# Substitution trials on a minibinder against a family 1 glycosyl transferase

Target, a family 1 glycosyl transferase from the Bacteroidota/Chlorobiota group (possibly one domain of it): MRILALYTDAFGGYGGIAAANRHFLRGLCAYPGVEELVALPLLQPEPITSSLPGCLDHRTEGIGGKSTYLRALTKVLLKDRDFDLVWCGHIHLTPIALVAKALLGAPLLLNIHGVDAWTPTHRRLVNWSVPHIDHVISVADVTKRRFIRWSGVSPQNVDVLPNTIDFSGLTPGPKSDELIDRYNLGDGPVLMTMGRLVGRDRRKGFDRVLEVMPELLNEYPGLTYLIAGKGPDRERLEQKATDLGVRDRVVFAGYVPESEKAEHFRLADAYVMPSEGEGFGLVILEALACGVPAIGSTSDGTSEALQHGRFGSVVDPADQDALMSAIRSTLDANTSVESAAVRSYYGKEAYRERQHALLDKILEPDST

Starting minibinder, 76 residues: MKLTEKEKKRLVIIGIFYSALQNIYDSPNVSKEEVSDFLKDVPELAKGFSEEELDKFFKYIDEASDEEGKELFSNL

Computed backbone of the complex, before any changes:
Amino acid sequence: MRILALYTDAFGGYGGIAAANRHFLRGLCAYPGVEELVALPLLQPEPITSSLPGCLDHRTEGIGGKSTYLRALTKVLLKDRDFDLVWCGHIHLTPIALVAKALLGAPLLLNIHGVDAWTPTHRRLVNWSVPHIDHVISVADVTKRRFIRWSGVSPQNVDVLPNTIDFSGLTPGPKSDELIDRYNLGDGPVLMTMGRLVGRDRRKGFDRVLEVMPELLNEYPGLTYLIAGKGPDRERLEQKATDLGVRDRVVFAGYVPESEKAEHFRLADAYVMPSEGEGFGLVILEALACGVPAIGSTSDGTSEALQHGRFGSVVDPADQDALMSAIRSTLDANTSVESAAVRSYYGKEAYRERQHALLDKILEPDST
Amino acid sequence: MKLTEKEKKRLVIIGIFYSALQNIYDSPNVSKEEVSDFLKDVPELAKGFSEEELDKFFKYIDEASDEEGKELFSNL
Repeated sequence: MRILALYTDAFGGYGGIAAANRHFLRGLCAYPGVEELVALPLLQPEPITSSLPGCLDHRTEGIGGKSTYLRALTKVLLKDRDFDLVWCGHIHLTPIALVAKALLGAPLLLNIHGVDAWTPTHRRLVNWSVPHIDHVISVADVTKRRFIRWSGVSPQNVDVLPNTIDFSGLTPGPKSDELIDRYNLGDGPVLMTMGRLVGRDRRKGFDRVLEVMPELLNEYPGLTYLIAGKGPDRERLEQKATDLGVRDRVVFAGYVPESEKAEHFRLADAYVMPSEGEGFGLVILEALACGVPAIGSTSDGTSEALQHGRFGSVVDPADQDALMSAIRSTLDANTSVESAAVRSYYGKEAYRERQHALLDKILEPDST
Repeated sequence: MKLTEKEKKRLVIIGIFYSALQNIYDSPNVSKEEVSDFLKDVPELAKGFSEEELDKFFKYIDEASDEEGKELFSNL
């Protein structure tokens, strides 16, 4: 079996979509009978630092804009028509993936990741193309449910495949004395949110945590909110903390290197992310793997990452009383996190088994 | 004009690529000259269509309703 893969980025890419695409491509290469993936990324912002899957023909001639990408795709299709599947790793590429499908006579599989597919896109061409997709893999049930409302794709043609992460080095452990000293944390409980401090990532809920801190400090006078990340939105959050009278209880850790990520999570008594735009919330899995109880949202994929309350609390992000109650419950209960169960359920092997089971179903001759 | 099924499919593909150059992913819009240059790289696709026929079809694509646009992909 030979697969044509069309996507924005994966290897040498940033963020959750790139990570999801890397894991999916690795699993495609491991699928029985796959001989080659011909891969056309639209983007590669950074050098590739990890090994590529052995079956992956990573082609960079499509990088440099949409005209360059179309020329690269056309040249591939003129030279070689022997493909059994077209995989599309981003909804925005669906129109040209359908052209490839039509020229190859092969089925089209699309992966959707979150907000990219919750509502009709801003691109008319994309929205016109979407009803013609043969099968869709969604990161979460919430993304599937929202997608089928507008897309015209039958629910029977949309399956859910939860994301995975690299769990290496993400284990429970004691709080680092060095980091406690670095941030001057004291003896009180620590709340944490990790993310970039940029306008679009305000949906992670930093503001909502700050807004409940004045009342929580009456009950937990030593409480600290550790914001891990950097970006231009920091000044706004500092001013908000000052206006709320809580600035002295908010720590801005700045950029956290990957090598220190686990130790930073272990500082937290609760990871708190009352978000409104997370496709799945990979950072939730990272916190849980480090033994940190997490609070997520009813409004996005974080509810599914928490298995609807099994691994942590799920709140309506607009309900301040629910958020405060979830924080109190988490801090007071001293709840143990099932980190081994999280790793077992969301780990690379379980992800691959689920992916391959879906591919067996999708590629079955009678799967209409 | 009366088109074979293969000619209809090629015209639809040309229309999708023309629209993709205008509307796919966050990139600058392209000129009609850039579309023409692209079609010269894939002459098999444009074979048998005049510039006037293609310009008329591109105008149809630019002015298409949502229902007409969805029907475009049904012809692939």

The site was a largely helical, hydrophobic surface bordered by basic residues. From binder helix 1, Ile13, Ile16 and Phe17 covered a patch formed by target Leu70, Pro95, Ile96, Val99 and Leu103, while binder Lys9 hydrogen-bonded to the backbone of target Ala102. On one flank, binder Phe38 and Asp41 of helix 2 met target Arg71. On the other, binder Asp66, Lys70 and Phe73 of helix 4 gathered around target Trp128.

All structures and binding effects described here were computed rather than measured, and they may be mistaken.

## Trial 1: Phe17 to His

In binder helix 1, the substitution Phe17 to His decreased predicted affinity. The phenyl ring had lain against target Leu70, Ile96 and Val99. Histidine kept only Leu70 of these and added a hydrogen bond to target Thr74, which was probably poor compensation for uncovering hydrophobic surface. Elsewhere, binder Lys9 lost its hold on target Ala102. The starting design remained the current lead.

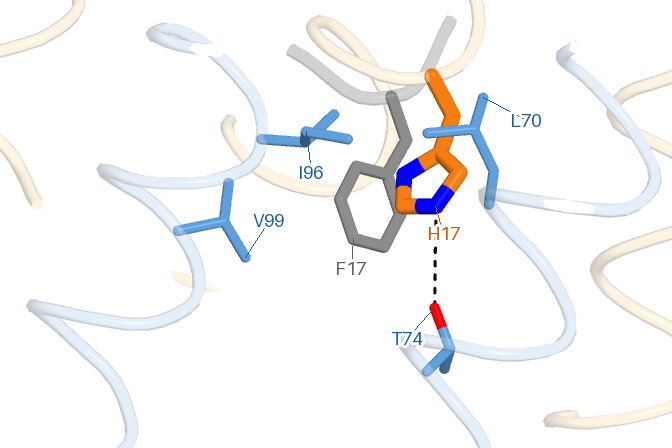
Binder Phe17 to His, with the old side chain in gray, the new one in orange, and target Leu70, Thr74, Ile96 and Val99 in blue. Each close-up shows one of several predicted models, with close polar atoms joined by dashes; the description keeps to bonds found in a majority of the models.

## Trial 2: Ser65 to Trp

Ser65 to Trp, in the binder loop before helix 4, was strongly disfavored by the calculation. Serine had only grazed target Arg124 and Trp128, and with tryptophan the binder could not be placed reliably. The indole may have been too bulky for this loop, but there were no dependable contacts to confirm that. Ser65 was kept.

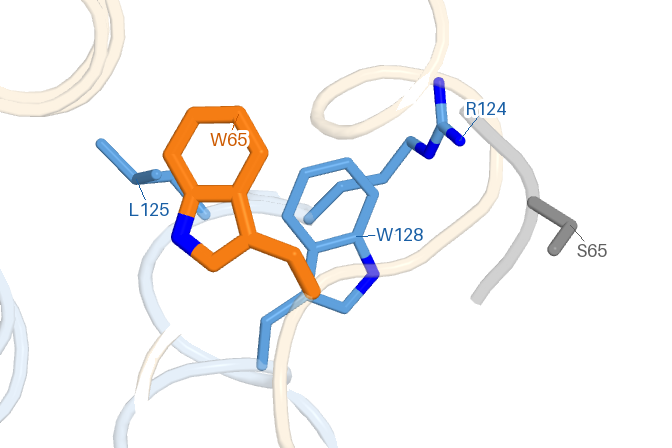
Binder Ser65 to Trp, superimposed on the earlier design's pose, beside target Arg124, Leu125 and Trp128.

## Trial 3: Ser19 to Asp, Val42 to Phe, Phe73 to Leu

With Ser19 to Asp, Val42 to Phe and Phe73 to Leu in the binder, the modelled interface improved. In helix 1, Asp19 preserved the serine's contact with target Leu125 and added a salt bridge to target Arg123. In the loop after helix 2, valine had reached only target Thr74, whereas the larger Phe42 also lay against target Arg71, Lys75 and Leu78.

In helix 4, Leu73 retained target Trp128 and Ser129 but gave up Pro95, Leu98, Leu125 and His132. The new charge pair and the broader ring contact plausibly outweighed that loss, although no single substitution could be credited. All three were carried forward in the current lead.

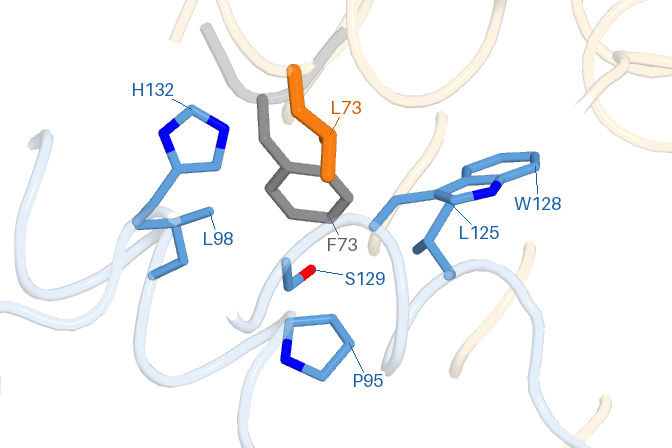
Binder Phe73 to Leu among target Pro95, Leu98, Leu125, Trp128, Ser129 and His132.

## Trial 4: Ile16 to Thr, Ser27 to Asp, Asp41 to Glu

The binder substitutions Ile16 to Thr, Ser27 to Asp and Asp41 to Glu sharply decreased predicted affinity. Ile16 had touched target Pro95, Ile96, Val99 and Leu125; the smaller, more polar threonine lost Ile96 and Val99, as did neighboring binder Phe17. Loop residue Asp27 lacked the serine's faint contact with target Lys66, and Glu41 no longer formed a salt bridge to target Arg71. Erosion of the hydrophobic center was a likely cause, though it was not isolated. The current lead was unchanged.

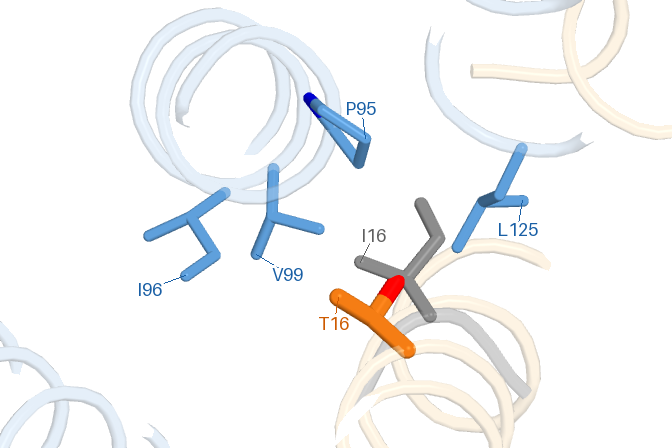
Binder Ile16 to Thr with target Pro95, Ile96, Val99 and Leu125.

## Trial 5: Ile16 to Ser, Asp26 to Gln, Leu73 to Phe

When the binder received Ile16 to Ser, Asp26 to Gln and Leu73 to Phe, the modelled interface deteriorated severely. Ser16 reached only target Pro95, and Gln26, in a loop, lost a marginal contact with target Lys66. Phe73 recovered the broad footprint it had in the starting design. That recovery apparently could not offset a loosened helix 1, where binder Lys9 and Ile13 also lost target Ala102 and Leu103, respectively. None of the three was retained.

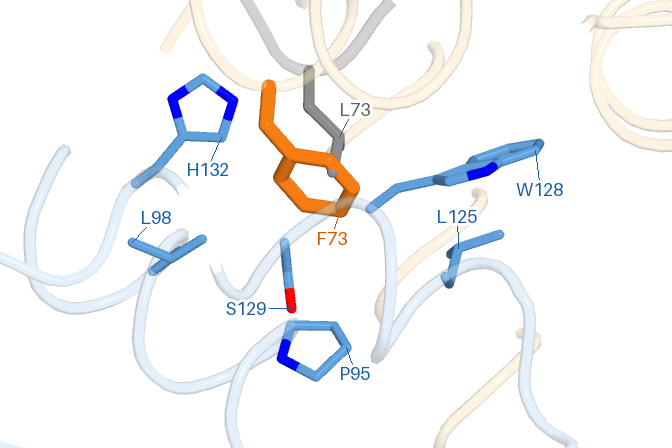
Binder Leu73 to Phe among target Pro95, Leu98, Leu125, Trp128, Ser129 and His132.

## Trial 6: Phe17 to Leu, Phe42 to Val, Ile61 to Phe

Together, binder Phe17 to Leu, Phe42 to Val and Ile61 to Phe were disfavored by the calculation. Leu17 merely brushed target Leu70 and missed Ile96 and Val99, suggesting that this position needed the ring's reach as well as its hydrophobicity. Val42 kept target Thr74 and Leu78 but not Arg71 or Lys75. In helix 3, Phe61 traded a backbone hydrogen bond with target Arg124 for contact with target Leu125. The individual effects could not be separated, and the variant was set aside.

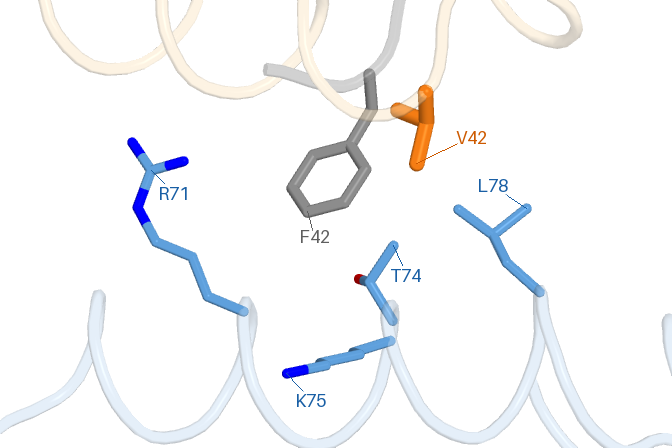
Binder Phe42 to Val facing target Arg71, Thr74, Lys75 and Leu78.

## Trial 7: Asp41 to Ile, Asp66 to Phe, Gly69 to Leu

Asp41 to Ile, Asp66 to Phe and Gly69 to Leu in the binder produced a large decrease in predicted affinity, and no trustworthy arrangement of the complex emerged. Asp41 had formed a salt bridge to target Arg71, Asp66 had hydrogen-bonded to target Trp128, and Gly69 had lightly touched the same tryptophan. Nonpolar side chains could not reproduce those polar interactions, and leucine may have crowded helix 4. The trial 3 design stayed the current lead.

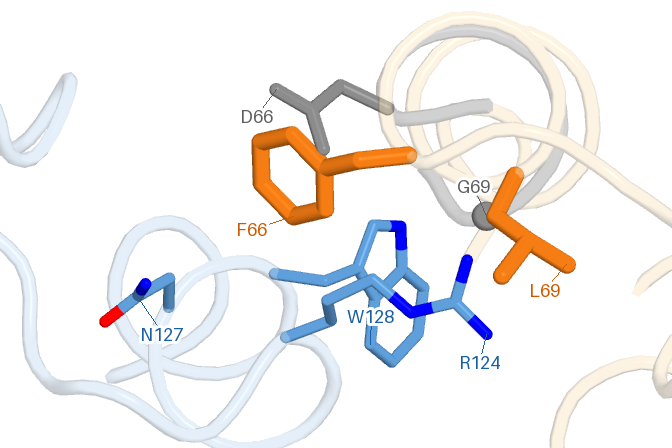
Binder Asp66 to Phe and Gly69 to Leu near target Arg124, Asn127 and Trp128.

## Trial 8: Glu5 to Lys

Near the start of binder helix 1, Glu5 to Lys increased predicted affinity. Neither side chain made a persistent contact with the target, and the one change noted elsewhere was that binder Ala20 lost target Leu70. The contacts therefore did not explain the gain. Lys5 was carried into the current lead.

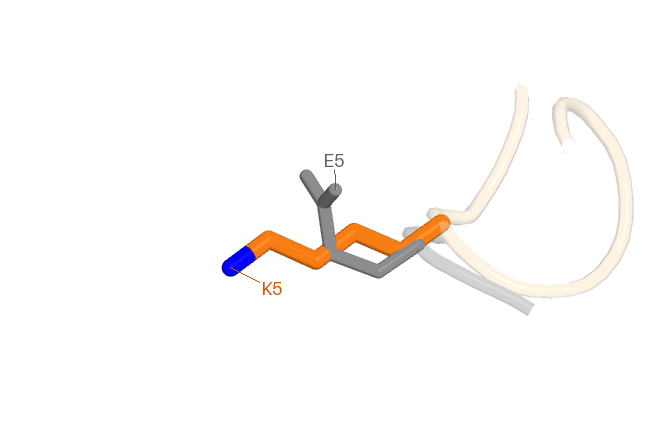
Binder Glu5 to Lys, with no target residue near enough to be drawn.

## Trial 9: Ile16 to Ser, Asp19 to Ser, Ala64 to Ser

After binder Ile16 to Ser, Asp19 to Ser and Ala64 to Ser, the modelled interface deteriorated markedly. Ser16 lost target Pro95 and scarcely reached Val99 and Leu125. Ser19 still touched target Leu125 but could not form the salt bridge to Arg123. Loop residue Ser64 preserved the backbone hydrogen bond to target Arg124, so the two helix 1 substitutions seemed the likelier causes. All three were discarded.

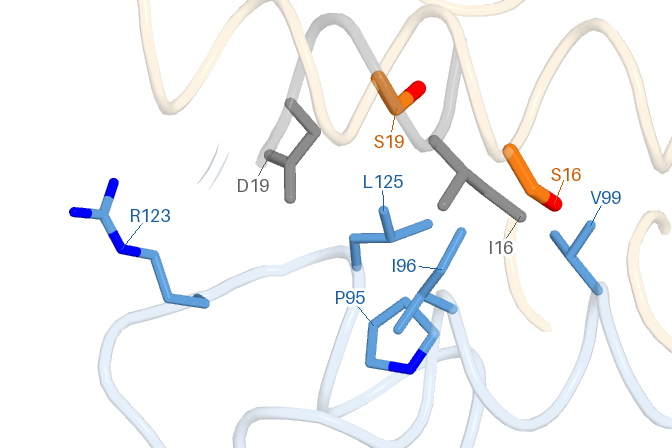
Binder Ile16 to Ser and Asp19 to Ser with target Pro95, Ile96, Val99, Arg123 and Leu125.

## Trial 10: Ile61 to Glu

Ile61 to Glu, in binder helix 3, was heavily disfavored by the calculation. The backbone hydrogen bond to target Arg124 survived, and glutamate even added contact with target Trp128, although binder Lys9 parted from target Ala102. The local contacts offered no clear explanation. One possibility was that isoleucine supported the binder's own fold, where a charge would be costly. Ile61 stayed.

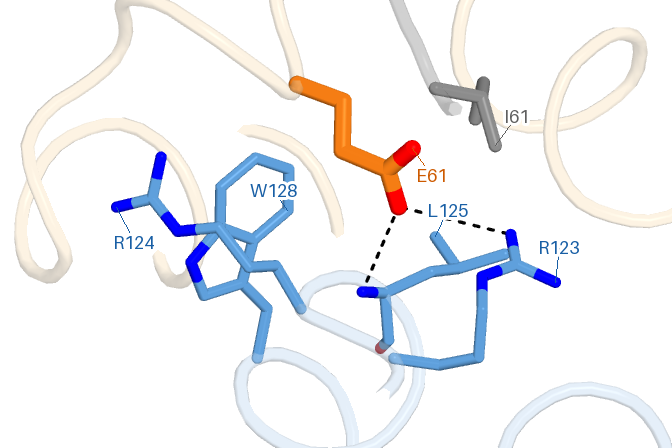
Binder Ile61 to Glu, with the old binder overlaid on the new pose, near target Arg123, Arg124, Leu125 and Trp128.

## Trial 11: Lys70 to Arg

In binder helix 4, Lys70 to Arg left predicted affinity essentially unchanged. Both residues rested against target Trp128, consistent with two long, positively charged side chains serving equally well beside an aromatic ring. The current lead kept lysine.

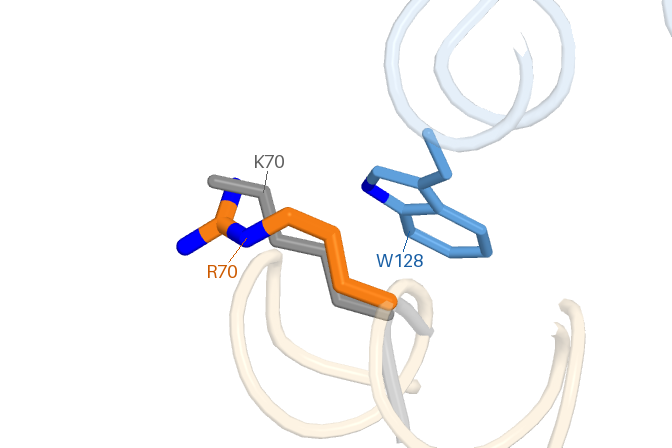
Binder Lys70 to Arg beside target Trp128.

## Trial 12: Ile24 to Leu

Ile24 to Leu, in the binder loop after helix 1, made no appreciable difference to predicted affinity. Leucine kept the contact with target Lys66 and extended to Leu93 and Ile96, while binder Gln22 gained a backbone hydrogen bond to target Lys66. The additional contacts brought no evident benefit, and the substitution was not adopted.

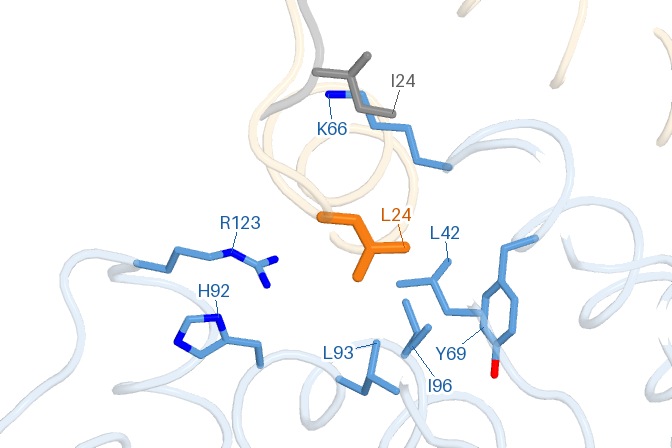
Binder Ile24 to Leu, with the old binder overlaid on the new pose, among target Leu42, Lys66, Tyr69, His92, Leu93, Ile96 and Arg123.

## Trial 13: Ile16 to Leu, Phe38 to Gln, Leu76 to Trp

Combining binder Ile16 to Leu, Phe38 to Gln and Leu76 to Trp greatly decreased predicted affinity. Leu16 held target Pro95 and Val99 but lost Leu125. Phe38 had covered target Leu70, Arg71 and Thr74, whereas polar glutamine only skimmed target Ser67. The terminal Trp76 met the same target residues as leucine: Leu98, Val99 and Ala102.

The binder also shifted on the site. Removal of the ring from helix 2, altered branching at position 16 and added terminal bulk could each have contributed. The current lead stood.

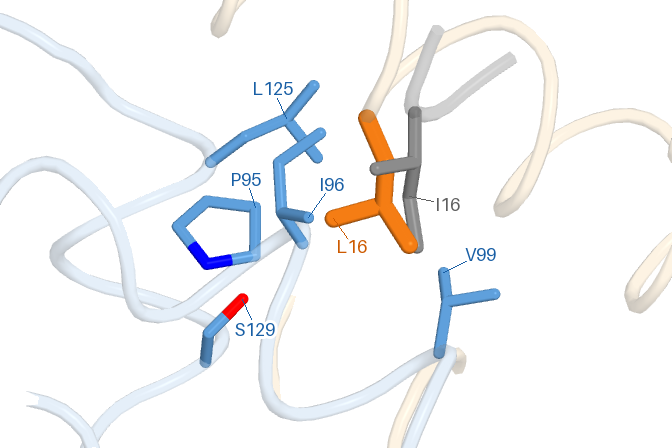
Binder Ile16 to Leu with target Pro95, Ile96, Val99, Leu125 and Ser129.

## Trial 14: Phe42 to Ile

Binder Phe42 to Ile was neither favored nor disfavored by the calculation. Isoleucine retained only target Thr74, losing Arg71, Lys75 and Leu78, while contacts appeared elsewhere, including binder Ala20 with target Leu70. Either those gains compensated or the ring's wider footprint mattered less than it seemed. Phe42 remained in the current lead.

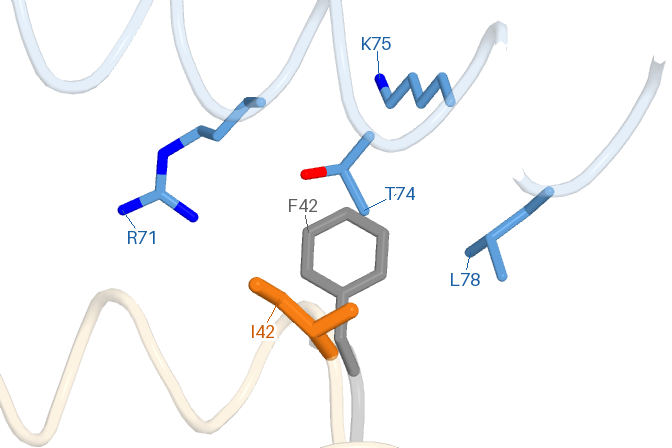
Binder Phe42 to Ile facing target Arg71, Thr74, Lys75 and Leu78.

## Trial 15: Ile24 to Leu, Tyr25 to Met, Asp41 to Glu

With Ile24 to Leu, Tyr25 to Met and Asp41 to Glu in the binder, predicted affinity increased. Tyr25 had made no lasting target contact, but the flexible methionine settled against target Leu42, Gly65 and Lys66. Leu24 added target Leu93, and binder Leu21 and Gln22 gained backbone hydrogen bonds to target Lys66. Unlike in trial 4, Glu41 kept the salt bridge to target Arg71, and it also lay along that residue.

Because Leu24 alone had been neutral, the gain probably involved Met25, Glu41 or their combination with it. This variant became the current lead.

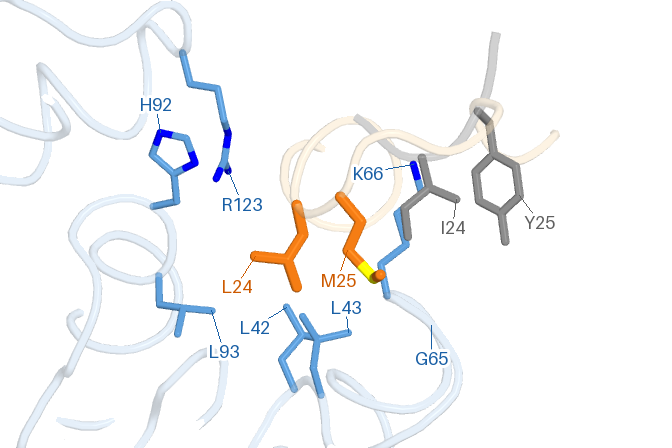
Binder Ile24 to Leu and Tyr25 to Met, with the old binder overlaid on the new pose, among target Leu42, Leu43, Gly65, Lys66, His92, Leu93 and Arg123.

## Trial 16: Val30 to Leu, Phe42 to Glu, Ser74 to Asn

Following binder Val30 to Leu, Phe42 to Glu and Ser74 to Asn, the modelled interface deteriorated sharply. Glu42 touched only target Thr74 and formed no salt bridge with nearby target Arg71 or Lys75. Loop residue Leu30 lost a slight contact with target Ser67, and Asn74 in helix 4 stayed at the fringe of target His132. Since isoleucine at position 42 had been tolerated with the same small footprint, glutamate's charge was a likelier culprit than lost contact, though the other substitutions were not excluded. None was kept.

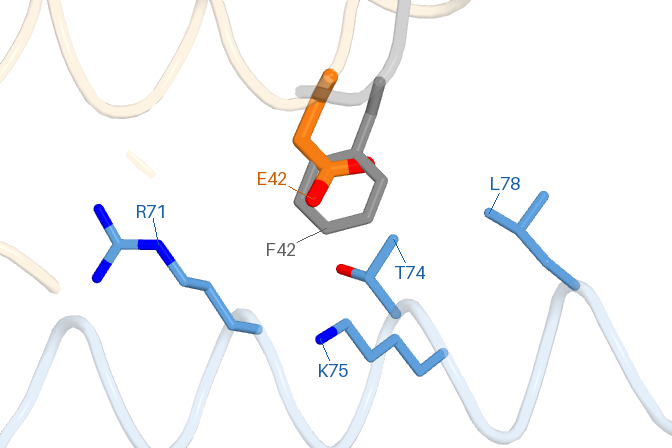
Binder Phe42 to Glu facing target Arg71, Thr74, Lys75 and Leu78.

## The final design

The best design overall came from trial 15: MKLTKKEKKRLVIIGIFYDALQNLMDSPNVSKEEVSDFLKEFPELAKGFSEEELDKFFKYIDEASDEEGKELLSNL

It carried Glu5 to Lys, Ser19 to Asp, Ile24 to Leu, Tyr25 to Met, Asp41 to Glu, Val42 to Phe and Phe73 to Leu. The calculation strongly favored it over the starting design, and its interface was modelled with confidence.

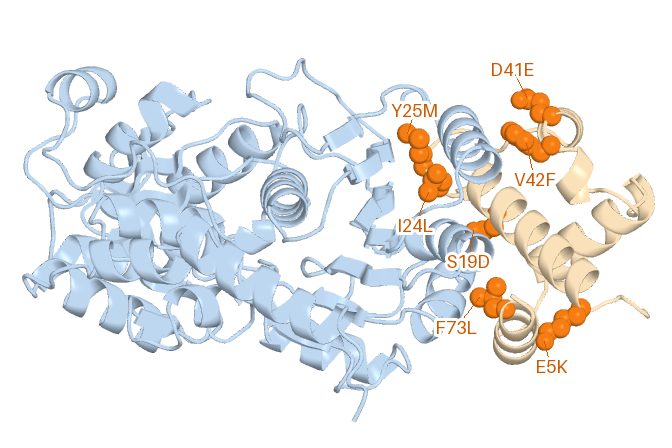
The final complex, with the target in pale blue, the binder in pale orange and side chains that differ from the start as orange spheres.

## What the predictions favored

At the center, the predictions favored binder Ile16 and Phe17, a branched aliphatic residue and an aromatic one, over target Leu70, Pro95, Ile96, Val99 and Leu125. Every variant that altered either was disfavored, although only Phe17 to His was tested alone. Beside them, the favored designs had Phe38 and a nonpolar residue at binder position 42, where Phe and Ile performed alike. Leu sufficed at binder position 73.

At the basic rim, the favored combinations placed acidic binder residues 19 and 41 opposite target Arg123 and Arg71, and hydrophobic binder Leu24 and Met25 around target Lys66. They also kept binder Lys9 on target Ala102 and binder Asp66 on target Trp128. Lys was preferred to Glu at binder position 5, for no visible reason.

The predictions argued against Trp at binder position 65 and Glu at 61. Less directly, from combined substitutions, they argued against polar residues at binder positions 16, 38 and 42, and against replacing the acidic residues at 41 and 66 with hydrophobic ones.